# Side-chain replacements in a minibinder for a PepSY-like protein

The target is a beta-lactamase-inhibitor-like PepSY-like domain-containing protein from Bacteroidota.

Target sequence: MDKLFINLTDRDSIIPSEEVEGAMLRHFSNAVNIEWFYENGVYETIFYLDNKEYIAKFDRNARLIDYRVNLPLDLLPVTIEKSIDPEKEIMNLVEIHKNNAISYELILRNKELIRFVALFSQTGEKLSMKEL

Starting minibinder: MDEEEARRLAEEFAGAVEEYGRALSRWVREPGSPEARREYDRANRAALRAAVELAEVIGPENFLRYLYRNPIPGRLHYRLSRFFRRLLR

Every structure and every effect on binding described here comes from computation, not from experiment.

## Step 1: Y68D/P71D

The Y68D/P71D form of the binder is predicted to grip the target more tightly than the starting design. Binder Pro71 has no lasting partner, whereas Asp71 forms a salt bridge from its loop to the target's Arg115. Binder Asp68 rests against target Leu132, as the tyrosine does. The new charge pair is the likeliest explanation, though neither replacement is tested alone. Both carry forward as the baseline.

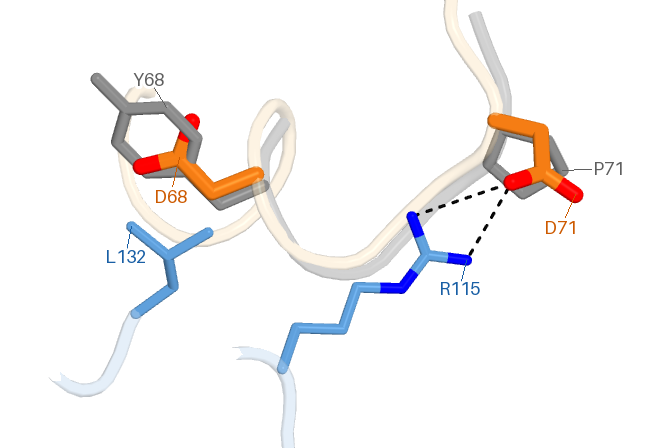
Y68D/P71D near target Arg115 and Leu132, with old side chains in gray, new ones in orange and target residues in blue. Here and below, any dashes link polar atoms that lie close in one sampled model; some don't hold up in repeat predictions, and the text doesn't count them.

## Step 2: W27L/R37V

Predicted affinity after W27L/R37V stands far below that of the baseline. In the binder's first helix, Trp27 lies against target Asn33 and Glu35 and makes a backbone hydrogen bond to Asn33. Leucine keeps only the Asn33 packing, and binder Tyr40 loses its hydrogen bond to Glu35. Since binder Arg37 merely grazes target Ile34, the missing tryptophan is the stronger suspect.

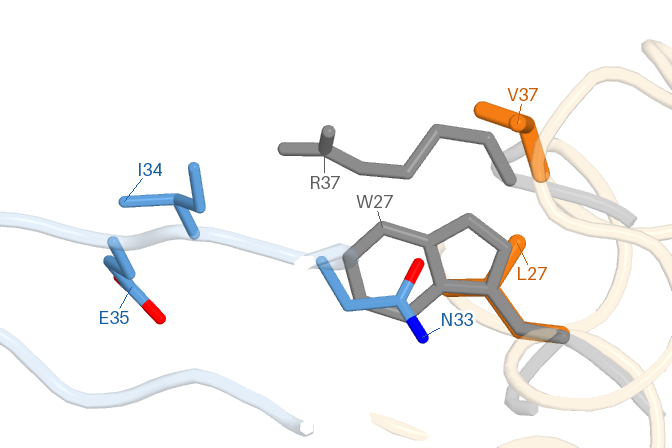
W27L/R37V beside target Asn33, Ile34 and Glu35.

## Step 3: G74W

The G74W variant comes next, and its computed binding is stronger than the baseline's. Gly74, in the binder's fourth helix, hardly reaches target Glu53. Tryptophan spreads across the target's strands, meeting Glu53, Tyr54, Ile55, Arg68, Val69, Asn70 and Val94. Its broad ring probably buries surface that glycine leaves uncovered. G74W joins the baseline.

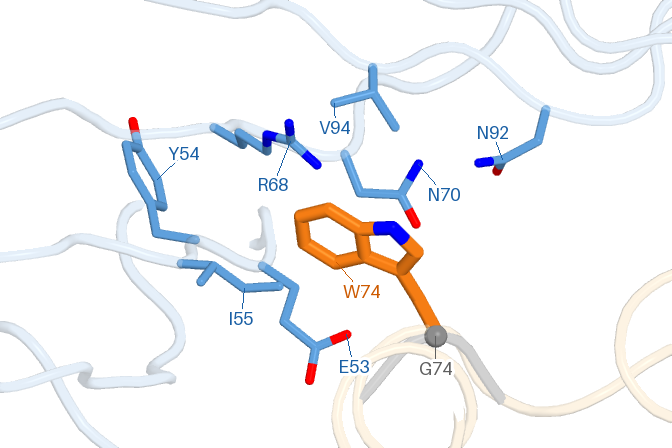
G74W among target Glu53, Tyr54, Ile55, Arg68, Asn70 and Val94.

## Step 4: N70H

With N70H, the binder is expected to hold the target about as tightly as before. The binder's loop residue Asn70 only brushes target Arg115, and histidine does the same. Neither polar side chain finds a firm partner, and the baseline keeps asparagine.

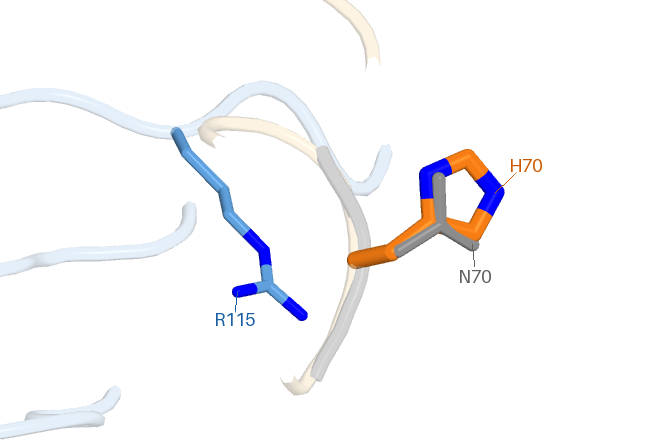
N70H near target Arg115.

## Step 5: L24M/L87E

Modelled affinity after L24M/L87E is roughly level with the baseline, so neither replacement is kept. Binder position 24 stays on the fringe of target Tyr48 and Glu53. In the binder's fourth helix, Glu87 leans on target Leu4 as leucine does, perhaps using the carbon stem beneath its charged tip.

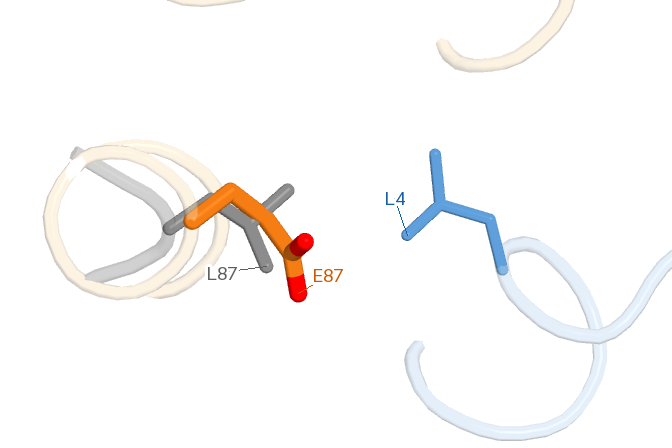
L87E beside target Leu4.

## Step 6: P31A

For the P31A variant, predicted binding is on par with the baseline. Proline and alanine both touch target Val32 from the loop after the binder's first helix. This small nonpolar contact apparently does not need proline's rigid ring. The baseline is unchanged.

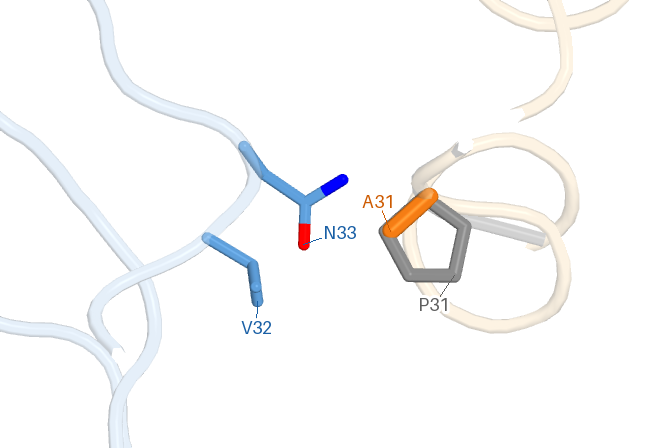
P31A near target Val32 and Asn33.

## Step 7: Y78D

The Y78D binder grips about as tightly as the baseline in the prediction. Binder Tyr78 hydrogen-bonds to target Glu44 and sits against both it and Ile55. Aspartate retains the Ile55 contact but gives up the bond and brings negative charge close to Glu44. That looks costly, so the contacts do not explain the even result. Tyrosine stays.

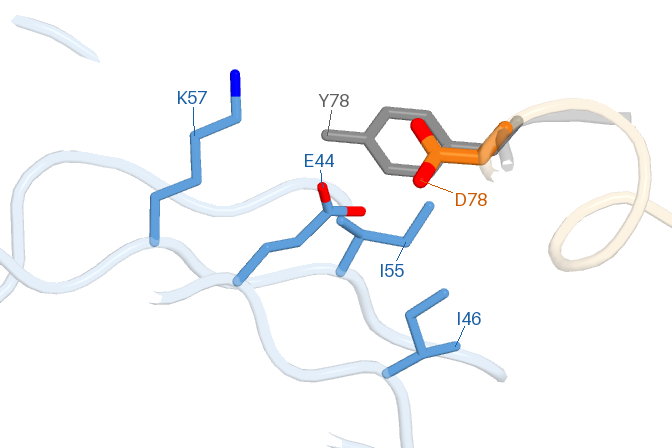
Y78D with target Glu44, Ile46, Ile55 and Lys57.

## Step 8: P31N/E56A

Computed affinity after P31N/E56A stands about level with the baseline. Binder Asn31 still meets target Val32. In the binder's second helix, Ala56 loses the glutamate's hydrogen bond to the target's Met1 backbone, along with its contacts to Met1 and Leu4. Binder Val52 now reaches Met1, which may compensate. Neither replacement carries forward.

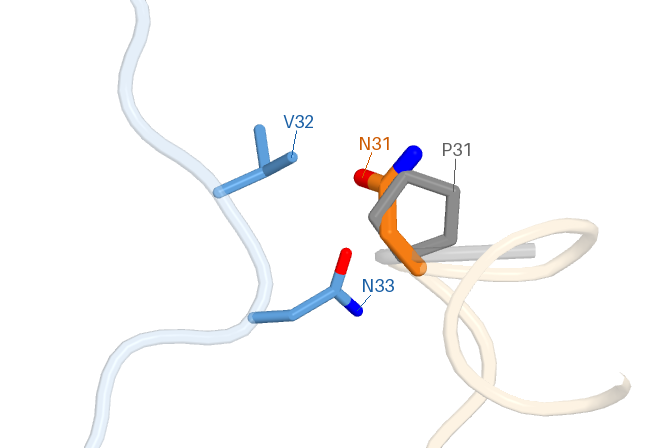
P31N near target Val32 and Asn33.

## Step 9: R49F

Here the variant is R49F, and its modelled binding is comparable to the baseline's. Binder Arg49 forms a salt bridge with target Asp2 and lies against Phe5. Phenylalanine keeps the Phe5 contact and exchanges the bridge for contact with target Met1. Nonpolar packing seems to serve as well as the charge pair, and arginine remains.

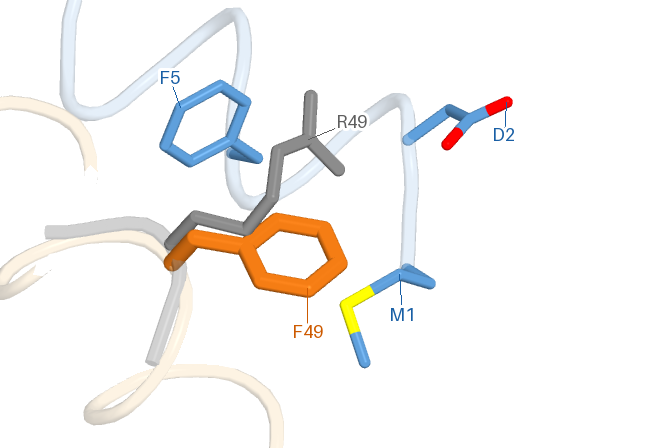
R49F beside target Met1, Asp2 and Phe5.

## Step 10: W74K

The W74K form is predicted to grip the target less tightly than the baseline. Where binder Trp74 covers a wide patch of strands, lysine only skims target Glu53, Asn70, Asn92 and Val94, forming no salt bridge with the glutamate. A thin, flexible chain appears to be a poor substitute for a flat ring here.

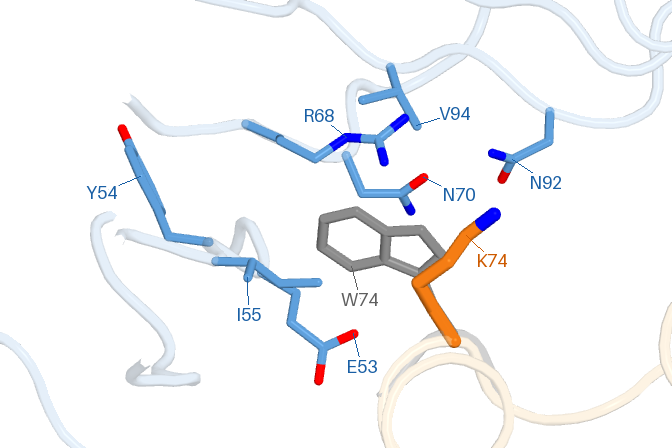
W74K among target Glu53, Ile55, Asn70, Asn92 and Val94.

## Step 11: N44Y/W74F

Expected affinity after N44Y/W74F is about even with the baseline, which stays as it is. Binder position 44 makes only glancing contact with target Asp12 in either form. Binder Phe74 covers less than tryptophan but still presses on target Glu53, Ile55 and Asn70. Set beside glycine and lysine, this suggests that an aromatic ring is the useful feature, although a contribution from N44Y cannot be excluded.

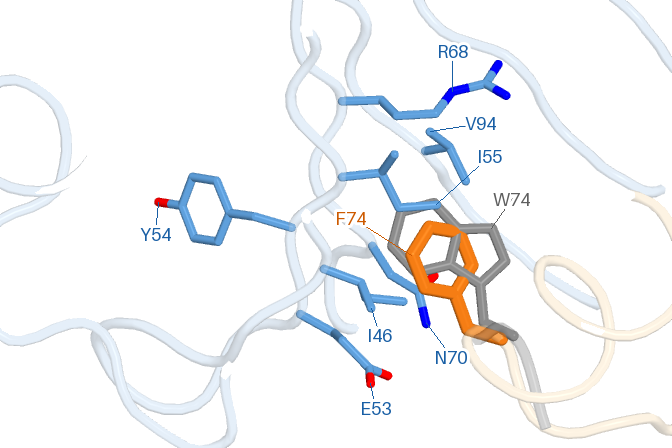
W74F with target Glu53, Ile55, Asn70 and their neighbors.

## Step 12: W27P/R75K

The W27P/R75K variant has far weaker predicted binding than the baseline. Binder Pro27 loses the backbone hydrogen bond to target Asn33 and shifts to Val32. Proline lacks a backbone NH and may also distort the helix. Binder Lys75 keeps arginine's salt bridge to target Glu35 but loses the one to Glu53, making a backbone hydrogen bond there instead. Either replacement, or both, could cause the drop.

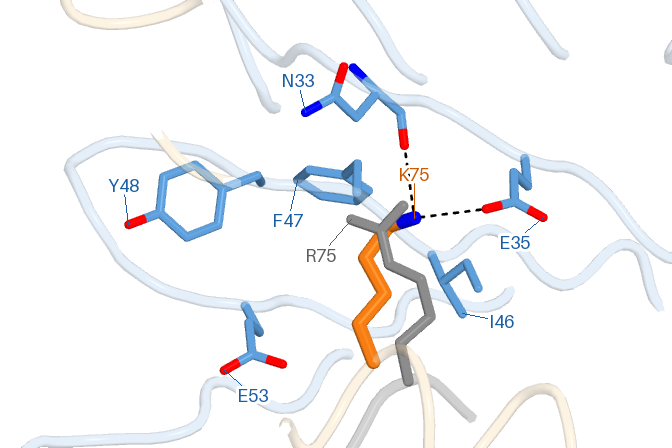
R75K among target Asn33, Glu35, Ile46, Phe47, Tyr48 and Glu53.

## Step 13: W27Y

With W27Y, the binder's computed grip is looser than the baseline's. Binder Tyr27 preserves both the backbone hydrogen bond and the packing with target Asn33. The bridge from binder Arg49 to target Asp2 disappears, but it also does so in steps with even outcomes. The contacts therefore leave the decline unexplained, though tryptophan's larger ring may simply fit better.

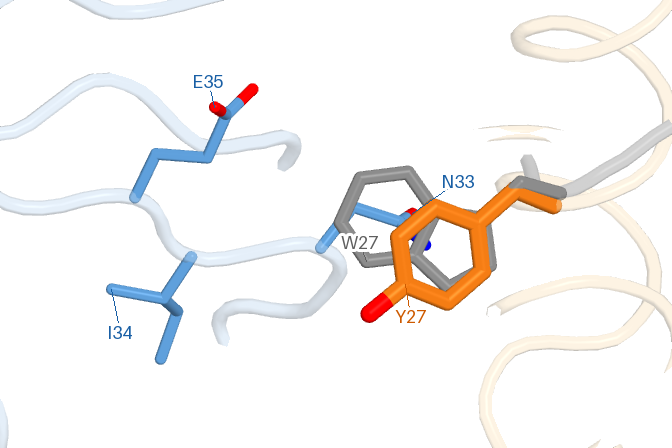
W27Y beside target Asn33, Ile34 and Glu35.

## Step 14: V52L/R75Y

Predicted affinity after V52L/R75Y falls far below the baseline. Binder Arg75 bridges target Glu35 and Glu53 and hydrogen-bonds to the Asn33 backbone. Tyrosine loses all these polar links and settles against target Phe37, Ile46 and Ile55. Binder Leu52 adds contacts with target Met1 and Leu8, while binder Glu56 loses its bond to Met1. Removing the positive charge between the glutamates is the likelier cause, but crowding by leucine remains possible.

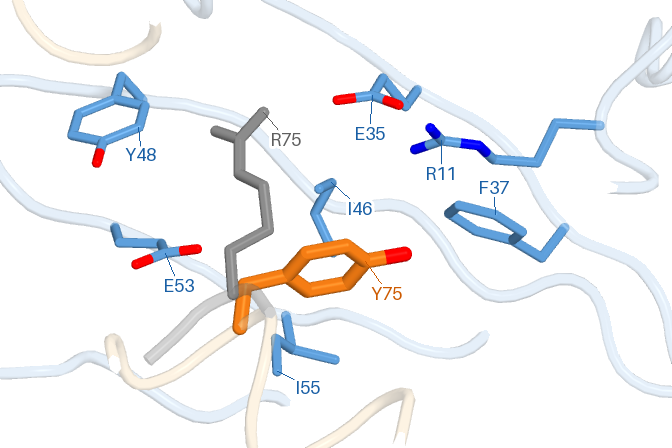
R75Y among target Glu35, Phe37, Ile46, Glu53 and Ile55.

## Step 15: L24N/R86A

For the L24N/R86A variant, modelled binding is weaker than the baseline's. Binder Arg86 forms a salt bridge with target Glu39, despite the like charge of target Arg11 nearby, and alanine scarcely reaches either. Binder position 24 remains marginal to the interface. The lost bridge is a plausible cause, though asparagine also suits a helix less well than leucine.

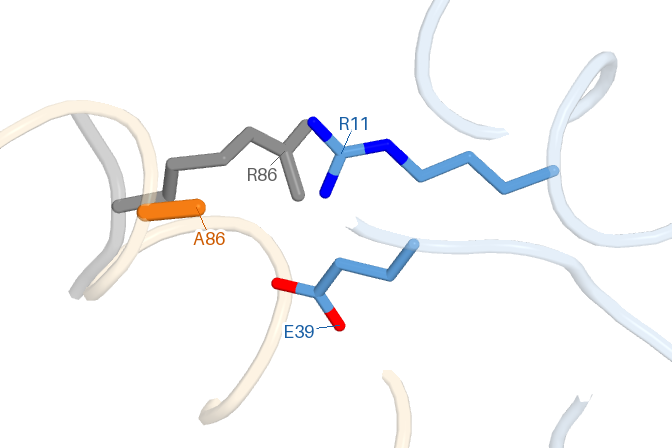
R86A near target Arg11 and Glu39.

## Step 16: E56P

The E56P form is expected to grip about as tightly as the baseline and is not kept. Binder Pro56 loses the hydrogen bond to the target's Met1 backbone and only grazes Met1 and Leu4. Together with the alanine in step 8, this suggests that the glutamate's contacts contribute little.

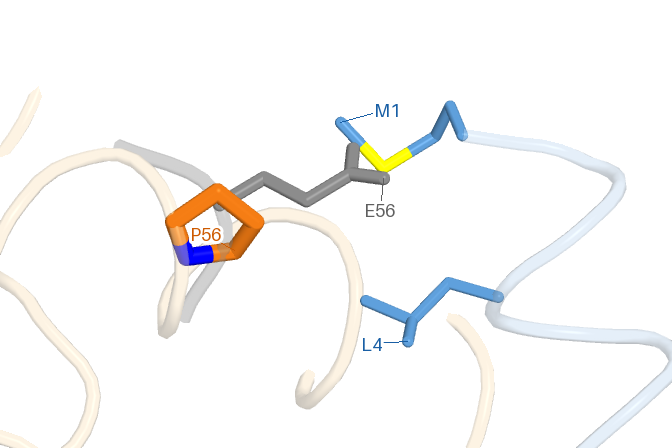
E56P near target Met1 and Leu4.

## The resulting design

The best design is Y68D/P71D/G74W. It is predicted to bind far more strongly than the starting minibinder, and its interface is modelled with confidence.

Final sequence: MDEEEARRLAEEFAGAVEEYGRALSRWVREPGSPEARREYDRANRAALRAAVELAEVIGPENFLRYLDRNDIPWRLHYRLSRFFRRLLR

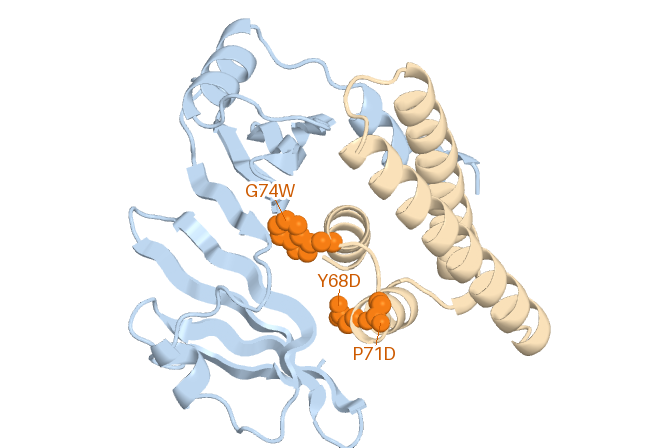
The final complex, with the target in pale blue, the binder in pale orange and the Y68D/P71D/G74W side chains as orange spheres.

## What this target wants from a binder

The predictions favor an aromatic ring at binder position 74, lying across target Glu53, Ile55 and Asn70. Tryptophan helps on its own, phenylalanine appears adequate, and glycine and lysine fall short. They also favor tryptophan at binder position 27, against target Asn33, where even tyrosine does worse.

Complementary charges seem to carry much of the rest: binder Arg75 between target Glu35 and Glu53, binder Asp71 opposite target Arg115, and binder Arg86 opposite target Glu39. Each of these inferences rests on paired replacements, with Asp71 arriving alongside Asp68.

Binder positions 31, 49, 56, 70, 78 and 87 tolerate the replacements tried, without predicted gain. The changes most worth avoiding are those that disturb binder Trp27 or Arg75, since every large fall in predicted binding involves at least one of them.